A binder at this site has to satisfy two kinds of chemistry at once: helices bearing methionine, alanine and aromatic side chains lie beside a positively charged patch rich in arginine. The target is a HEAT repeat domain-containing protein from Planctomycetota, possibly a single domain of it, and the binder is a nanobody.

Target sequence: MARRSFLLLLATFALLGGALSCRKPTSEVRAELVSGTPTQQARAAVRLAGRQDVESVPDLIRLLDDQDPAVRMYAIMALQDLTGRTYGYKFYASEQERAAAIQRWREALRRGEIPAAVRQEGV

Starting nanobody: QVQLVESGGGLVQTGGSLRLSCAASGRIDDNWEMGWFRQAPGKEREFVSSIFLLFGFTFYANSVKGRFTISRDNAKNTVYLQMNSLKAEDTAVYYCAAVSLLDDDDEGPDGYKYWGQGTQVTVSS

Predicted complex (target, then binder):
């Protein structure tokens, strides 16, 4: 008589393993942006832009120098979504042209010309 | 809602070729990523290849680079995995997976929300 209850628990356990869906914490998405695989970095860039996470701007600027053109492309798309700027960066351009655009990004960040990261909730 | 159906698995000799297909039912657009995973008996599932549909960027595990090619048929809602120079180590169940990049909910295993049932590939000498 009790054996059917045991089988139901096993079936429930299998379904839970495949069905759980929760929004990943922003800090975990930022970690994937910094140290993930190219696929994880591309996904993280899209998600952080969709969350309007301006704290990610410095890390996204660093990814404009990535060797993988997909990572570069999603990084500039996220930066454009977050800031409204490209500073002339094109992910498919030569290394020299990309470096010049990245320097413009870094200077803009240093001068406070793009949104600064917000670390605390506040008025 | 998306459902994925793999086909094209089978038995093939070492050095042979096979082409897997993944047909998607439902709406898939440029904001999606599709990929292939595989699982050999007693091993963890591992990434094989993926394609980002917006510009067709492709990614490969190191173990399959130069031998496998992922592609999309834009006229059909279908992604392919061309597997050449097959080795015994390629024997596994191959799974198709998909996710919308705009979907900000916690994703399923390995970051993919939709999974097929798998297709067996067996490489024998």
């Amino acid at each position: 008589m009790a054996r059917r209850s045991f089988l139901l628990l096993l079936a429930t356990f299998a379904l839970l393993g495949g069905a759980l869906s929760c929004r990943k914490p922003t800090s975990e998405v930022r970690a994937e942006l910094v140290s993930g695989t190219p696929t994880q970095q591309a996904r993280a860039a899209v998600r952080l832009a969709g969350r309007q996470d301006v704290e990610s701007v410095p890390d996204l600027i660093r990814l404009l120098d990535d060797q993988d053109p997909a990572v570069r492309m999603y990084a500039i798309m996220a930066l454009q979504d977050l800031t409204g700027r490209t500073y002339g960066y094109k992910f498919y351009a030569s290394e020299q042209e990309r470096a010049a655009a990245i320097q413009r990004w870094r200077e803009a960040l240093r001068r406070g010309e793009i949104p600064a990261a917000v670390r605390q909730e506040g008025v | 809602q998306v459902q994925l159906v793999e086909s094209g698995g089978g038995l093939v000799q070492t050095g042979g070729s096979l082409r897997l297909s993944c047909a998607a039912s439902g709406r898939i657009d440029d904001n999606w990523e599709m990929g292939w995973f595989r699982q050999a008996p007693g091993k963890e599932r591992e990434f094989v290849s993926s394609i980002f549909l917006l510009f067709g960027f492709t990614f490969y595990a190191n173990s399959v680079k130069g031998r496998f090619t992922i592609s999309r048929d834009n006229a059909k809602n279908t992604v392919y995995l061309q597997m050449n120079s097959l080795k015994a180590e390629d024997t596994a169940v191959y799974y198709c997976a998909a996710v919308s990049l705009l979907d900000d909910d916690d994703e399923g295993p390995d970051g993919y929300k939709y999974w097929g049932q798998g297709t067996q590939v067996t490489v024998s000498s």

Residues are numbered sequentially along each chain, without an antibody numbering scheme. All structures and effects on binding here are computed predictions, not measurements.

At the start, the binder's CDR2 loop lays Phe52, Leu54, Phe55, Phe57 and Phe59 against the largely nonpolar surface. Its Glu33, in CDR1, and the acidic CDR3 loop face the target's arginines.

Trial 1. How does the p.Gly111Ala variant bind compared with the starting design?

Prediction: It binds more tightly, and the mutation is kept. In CDR3, glycine's backbone hydrogen bond to target Arg43 gives way to alanine packing against that arginine. The added methyl group may outweigh what is lost, including binder Asp110's backbone hydrogen bond to the same residue.

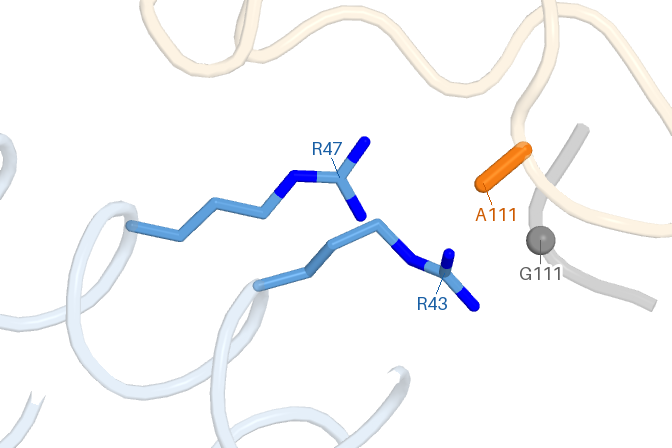
Close-up of p.Gly111Ala, with the old residue gray, the new side chain orange, and target Arg43 and Arg47 blue. These views use one predicted model apiece and draw its polar contacts as dashes; the text goes by what most predictions agree on, which may be fewer bonds.

Trial 2. If the best design so far acquires p.Phe52Tyr, which way does binding move?

Prediction: Sharply downward, most likely. Binder Phe52 nestles among target Thr39, Ala42, Arg43 and Tyr74, whereas the tyrosine variant cannot be placed reliably. The pocket may have neither room nor a partner for the hydroxyl.

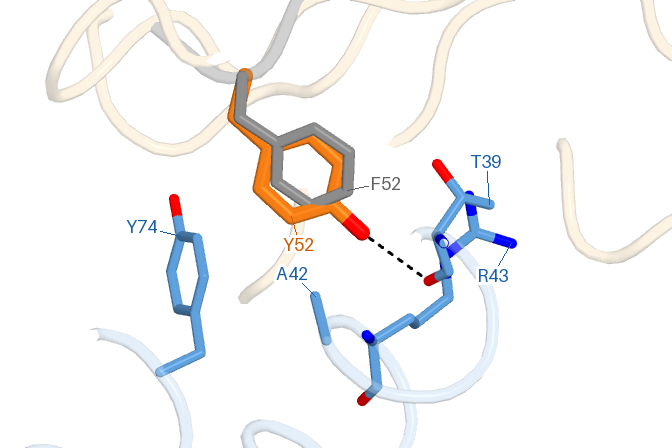
Close-up of p.Phe52Tyr with target Thr39, Ala42, Arg43 and Tyr74.

Trial 3. Is p.Phe57Glu neutral for binding?

Prediction: No, it is detrimental. Binder Phe57 covers target Pro69, Ala70, Met73 and Phe91. Glutamate gains a hydrogen bond to target Tyr74 but lets go of Pro69 and Phe91, and binder Phe52, Leu54 and Leu101 lose some packing. A charge seems a poor exchange for a ring on this nonpolar patch.

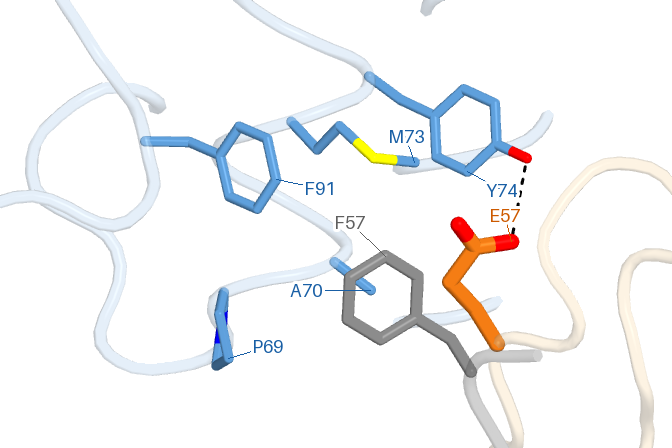
Close-up of p.Phe57Glu with target Pro69, Ala70, Met73, Tyr74 and Phe91.

Trial 4. How does p.Phe52Leu + p.Leu102Asn bind compared with the best design so far?

Prediction: It binds about as well, and neither mutation is kept. Binder Leu52 retains only target Tyr74 from the ring's contacts, while CDR3 position 102 just grazes target Val46 either way. New contacts may compensate, including a hydrogen bond from binder Asn31 to target Tyr74.

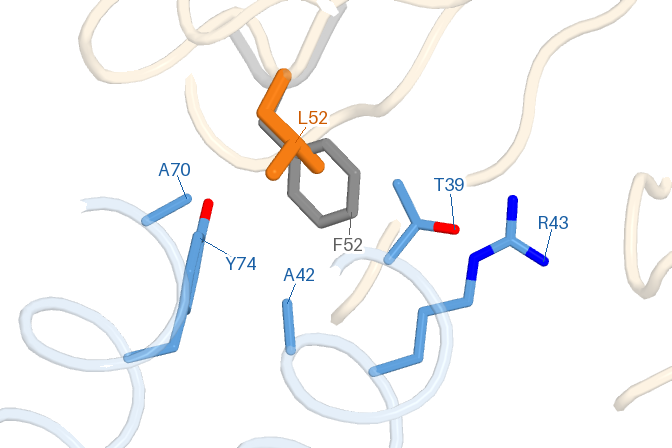
Close-up of p.Phe52Leu with target Thr39, Ala42, Arg43, Ala70 and Tyr74.

Trial 5. Which way does binding move with p.Leu54Ile?

Prediction: Far downward. Binder Leu54 rests on target Met73 and Met77, but isoleucine only brushes Met73 and Tyr74. The two side chains are isomers, so shape is the likely cause: branching next to the backbone may keep isoleucine from settling between the methionines.

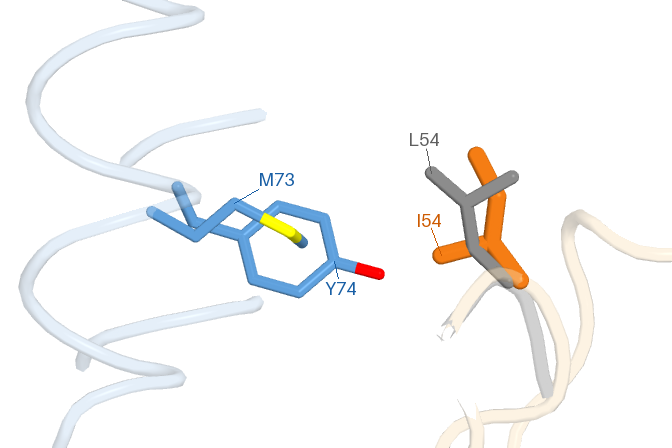
Close-up of p.Leu54Ile with target Met73 and Tyr74, the old binder laid onto the new pose.

Trial 6. Is p.Leu54Val a neutral change?

Prediction: No, it is highly detrimental. Leucine's packing on target Met73 and Met77 gives way to an uncertain binding position. Valine branches early like isoleucine and is shorter still, supporting the idea that this spot needs leucine's shape and reach.

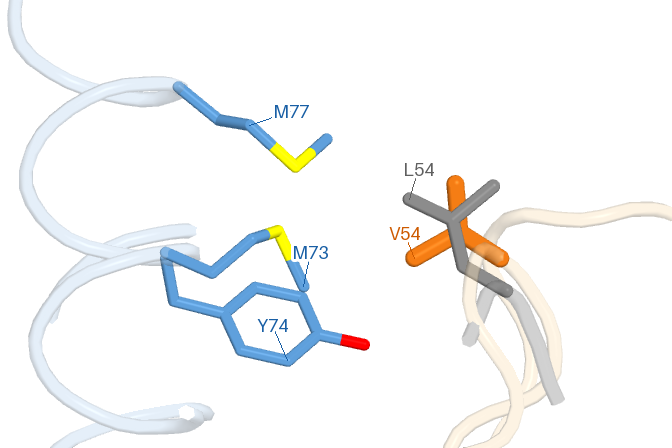
Close-up of p.Leu54Val with target Met73, Tyr74 and Met77.

Trial 7. How does the p.Phe52Thr variant compare with the best design so far?

Prediction: It binds much more weakly, and no dependable complex emerges. Small, polar threonine probably cannot fill the space that phenylalanine occupies between target Thr39, Ala42, Arg43 and Tyr74. Alongside the tyrosine and leucine results, this suggests a need for purely nonpolar bulk.

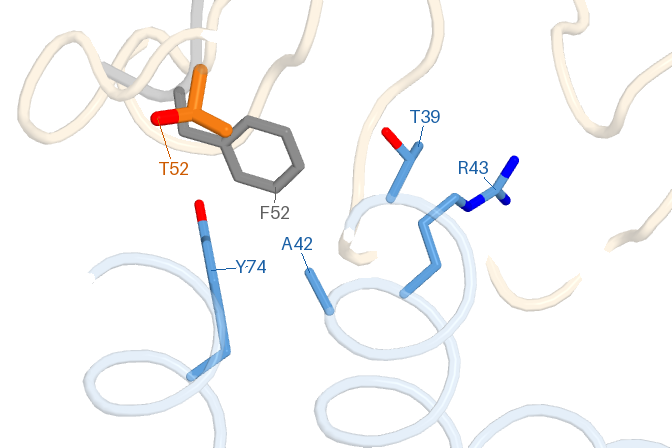
Close-up of p.Phe52Thr with target Thr39, Ala42, Arg43 and Tyr74.

Trial 8. If the best design so far acquires p.Phe57Trp + p.Asp105Trp, where does binding go?

Prediction: Upward, and both mutations carry forward. Binder Trp57 keeps phenylalanine's contacts with target Pro69, Ala70, Met73 and Phe91. In CDR3, Trp105 lies against target Arg23, which aspartate hardly reaches. Binder Leu101 also gains packing on target Val46 and a backbone hydrogen bond to Arg47. Larger rings may bury more surface, but this trial cannot divide the credit.

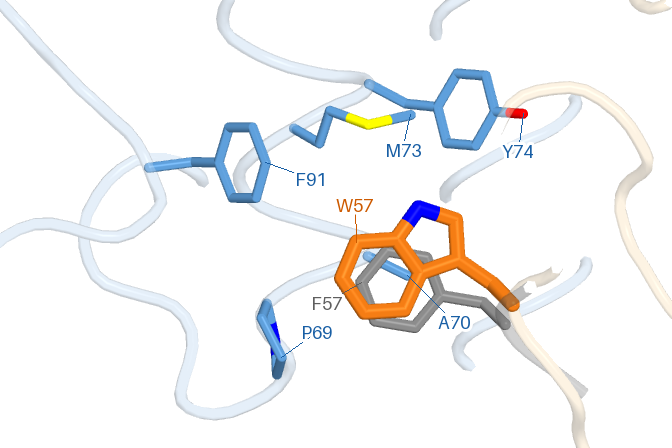
Close-up of p.Phe57Trp with target Pro69, Ala70, Met73, Tyr74 and Phe91.

Trial 9. Is p.Phe55Leu + p.Ser100Thr neutral for binding?

Prediction: No, it is strongly detrimental. Beforehand, binder Phe55 leans on target Met73, and Ser100 in CDR3 makes a backbone hydrogen bond to target Arg47. Afterward, the nanobody has no convincing placement. The lost ring, the added branch or both could be responsible.

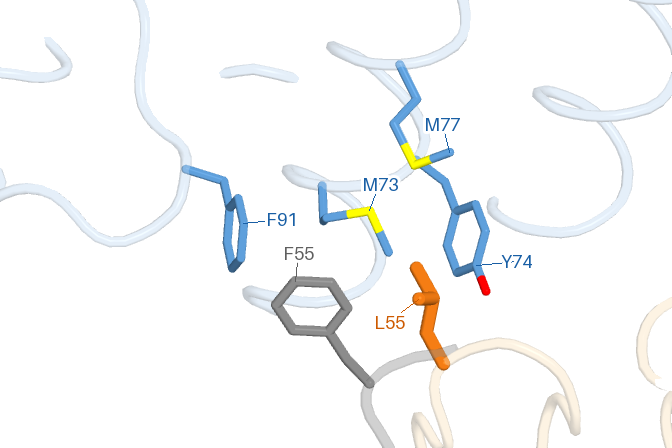
Close-up of p.Phe55Leu with target Met73, Tyr74, Met77 and Phe91.

Trial 10. How does the p.Phe59Leu variant bind relative to the best design so far?

Prediction: Far more weakly. Binder Phe59 spans target Pro38, Thr39 and Ala70, while the leucine variant finds no clear fit. Hydrophobicity alone seems insufficient; a broad, flat ring may cover these small residues better.

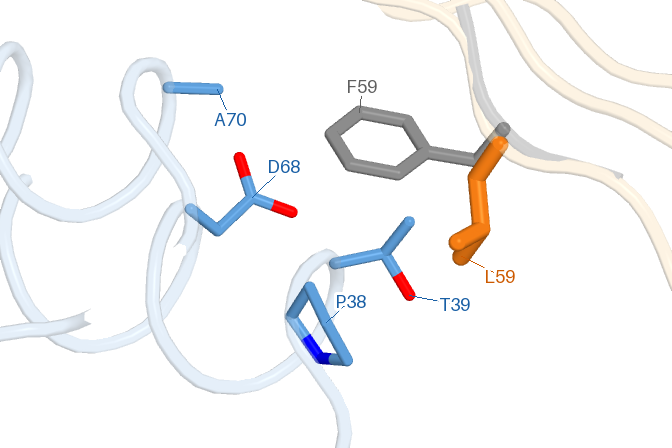
Close-up of p.Phe59Leu with target Pro38, Thr39, Asp68 and Ala70, the variant laid onto the earlier pose.

Trial 11. In which direction does p.Tyr112Met move binding?

Prediction: Upward, most likely, so methionine stays. Binder Tyr112, in CDR3, only skims target Arg43, and methionine makes no consistent contact with the target. The contacts do not explain this gain.

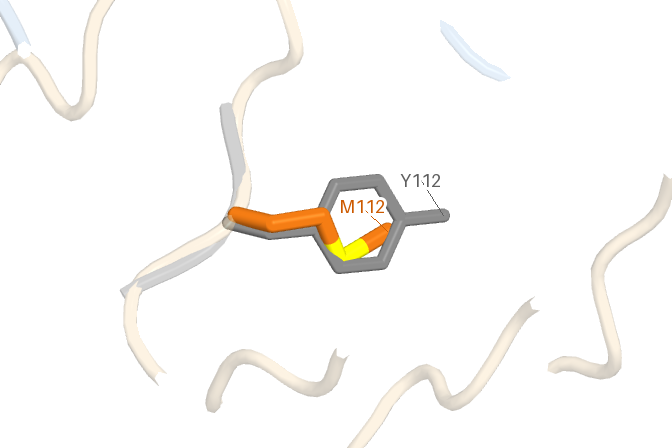
Close-up of p.Tyr112Met, the old binder laid onto the new pose, with no target residue near enough to draw.

Trial 12. Is p.Phe52Leu + p.Trp57Ile a neutral change?

Prediction: No, it is very damaging. Binder Phe52 sits by target Ala42 and Tyr74, and binder Trp57 covers the patch around target Met73; without these rings, the complex is unresolved. Leucine's tolerance in trial 4 casts suspicion on Ile57, but that trial has a different background and partner mutation, so neither change is isolated.

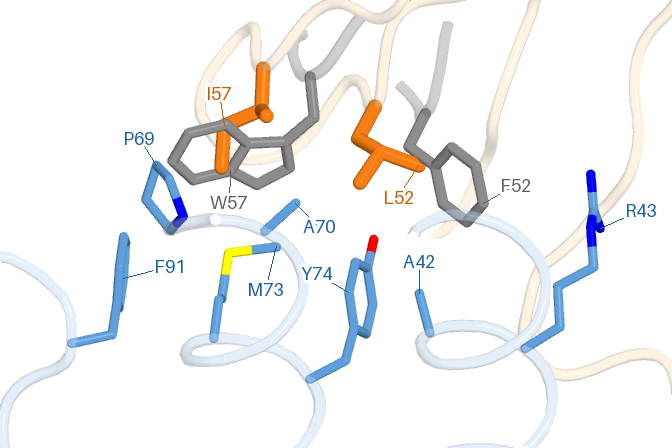
Close-up of p.Phe52Leu + p.Trp57Ile with target Ala42, Arg43, Pro69, Ala70, Met73, Tyr74 and Phe91.

Trial 13. How does the p.Asp106Gly variant compare with the best design so far?

Prediction: It binds more tightly and is carried forward. This CDR3 position loses its packing on target Lys24 but keeps its backbone-to-backbone hydrogen bond with target Cys22. That bond needs no side chain, and glycine's flexibility may let it form with less strain.

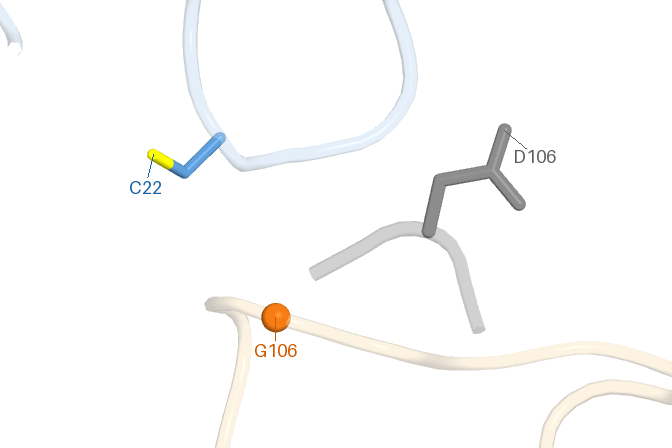
Close-up of p.Asp106Gly with target Cys22, the old binder laid onto the new pose.

Trial 14. With p.Phe59Leu + p.Leu101Tyr added, which way does binding move?

Prediction: Steeply downward. Binder Phe59 covers target Pro38, Thr39 and Ala70, and Leu101 in CDR3 meets target Arg43, Val46 and Tyr74. The variant has no trustworthy bound arrangement. Since p.Phe59Leu alone is very harmful in trial 10, this says little about tyrosine at 101.

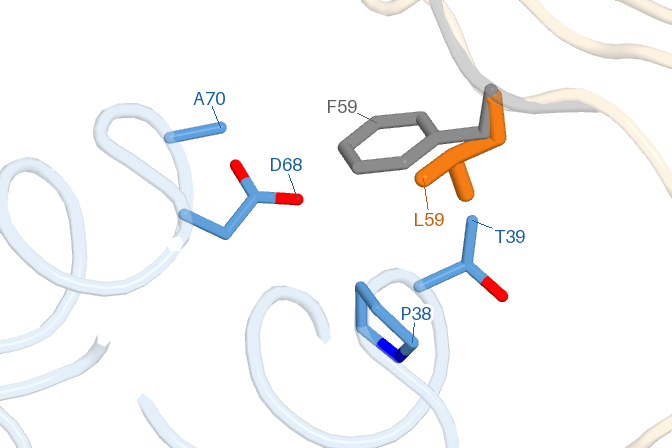
Close-up of p.Phe59Leu with target Pro38, Thr39, Asp68 and Ala70, the variant laid onto the earlier pose.

Trial 15. Is p.Trp105Asp neutral as far as binding goes?

Prediction: No, it is detrimental. Binder Trp105 presses against target Cys22 and Arg23, whereas the restored aspartate scarcely reaches Arg47. Binder Gly106 also loses its backbone hydrogen bond to target Cys22. This reversal shows that Trp105 contributes in its own right: despite the nearby positive charge, packing appears more useful here than another acid.

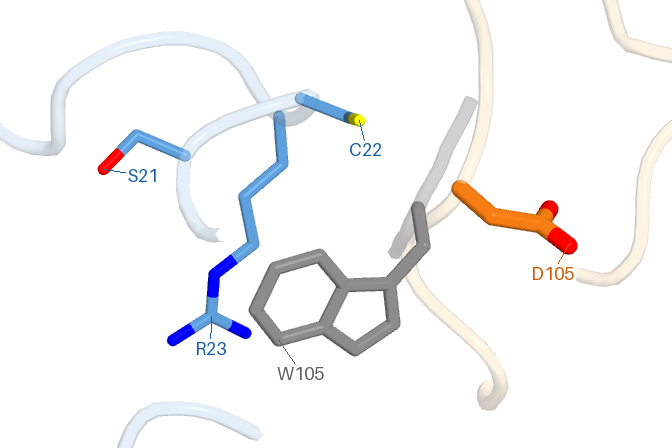
Close-up of p.Trp105Asp with target Ser21, Cys22 and Arg23.

Trial 16. How does the p.Glu33Ala variant bind compared with the best design so far?

Prediction: Much more weakly. Binder Glu33 forms a salt bridge with target Arg43, and with alanine the nanobody's position becomes uncertain. The bridge may hold the arginine where binder Phe52, Leu101 and Ala111 can pack against it.

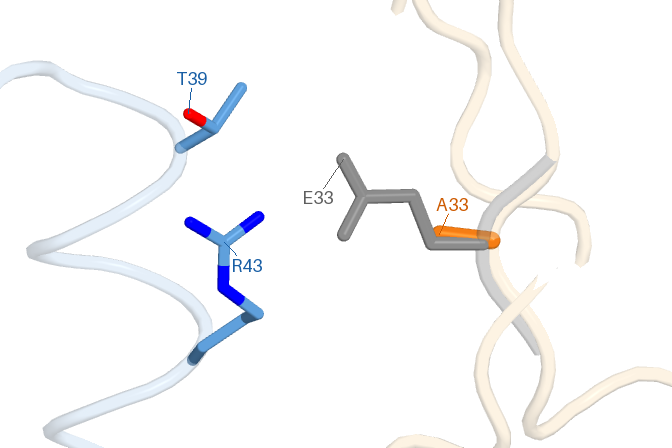
Close-up of p.Glu33Ala with target Thr39 and Arg43, the variant laid onto the earlier pose.

Trial 17. If the best design so far acquires p.Phe59Glu, where does binding go?

Prediction: A long way down. The ring over target Pro38, Thr39 and Ala70 is gone, and no reliable complex forms. Repulsion from nearby target Asp68 could contribute, but uncharged leucine also fares badly, so losing the ring is the simpler explanation.

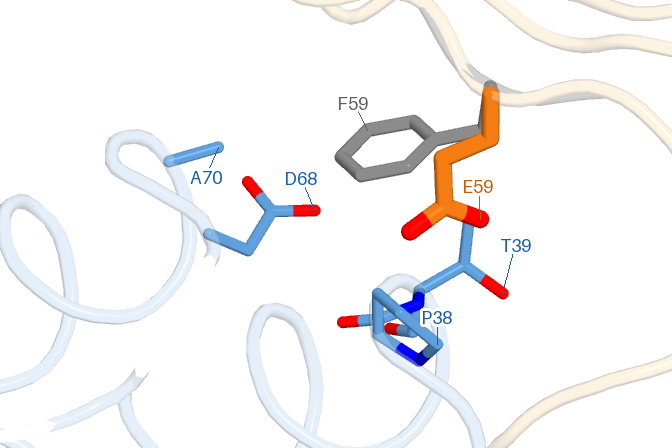
Close-up of p.Phe59Glu with target Pro38, Thr39, Asp68 and Ala70, the variant laid onto the earlier pose.

Trial 18. Is p.Glu107Gln a neutral change?

Prediction: Yes, roughly, and glutamate is retained. Binder Glu107, in CDR3, forms salt bridges with target Lys24 and Arg47, while glutamine merely brushes Arg47. Binder Gly106's hydrogen bond to target Cys22 also disappears. The contacts do not explain why this costs so little, though salt bridges exposed to water often add little net stability.

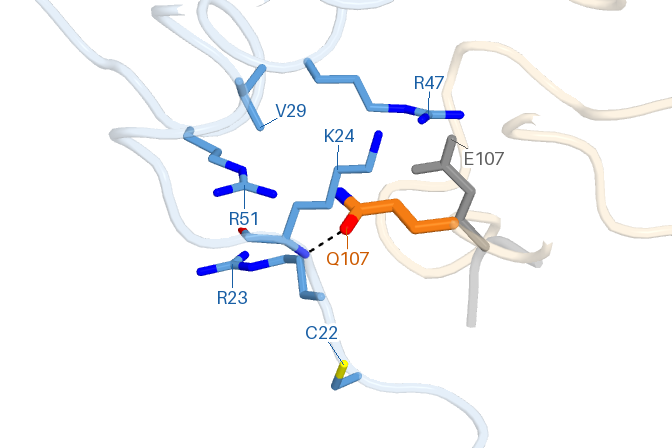
Close-up of p.Glu107Gln with target Cys22, Arg23, Lys24, Val29, Arg47 and Arg51.

The best design overall comes from trial 13 and carries p.Phe57Trp + p.Asp105Trp + p.Asp106Gly + p.Gly111Ala + p.Tyr112Met. It is predicted to bind far better than the start, with a confidently modelled interface.

Final nanobody: QVQLVESGGGLVQTGGSLRLSCAASGRIDDNWEMGWFRQAPGKEREFVSSIFLLFGWTFYANSVKGRFTISRDNAKNTVYLQMNSLKAEDTAVYYCAAVSLLDDWGEGPDAMKYWGQGTQVTVSS

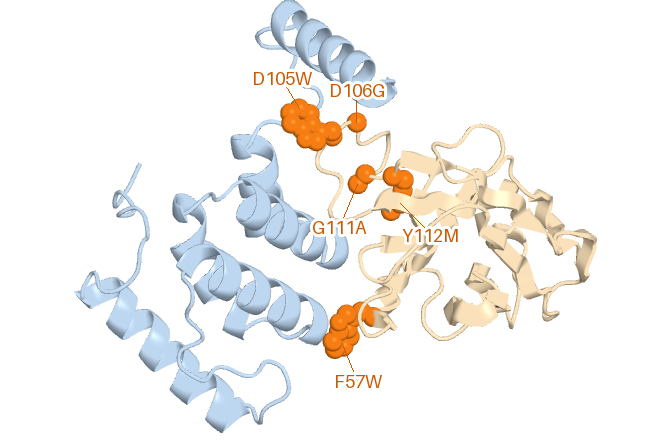
The whole final complex, with the target pale blue, the binder pale orange and side chains that differ from the start as orange spheres.

For this target, the predictions favor a closely fitted hydrophobic CDR2. That means nonpolar bulk at binder position 52, leucine at 54 against target Met73 and Met77, and aromatic rings at 57 and 59. Binder Phe55 and, in CDR3, Leu101 add packing, though neither is tested alone.

Against the basic patch, they favor binder Glu33 paired with target Arg43, alanine at 111 beside that arginine, tryptophan at 105 on target Cys22 and Arg23, and glycine at 106. Binder Asp104 bridges target Arg23, Arg47 and Arg51 but is untested, the charge at binder position 107 looks dispensable, and methionine at 112 helps for no evident reason.

The changes predicted to be worth avoiding in the binder are hydroxyl-bearing side chains at 52, branching next to the backbone at 54, acids at 57, 59 or 105, and loss of either the ring at 59 or the salt bridge at 33.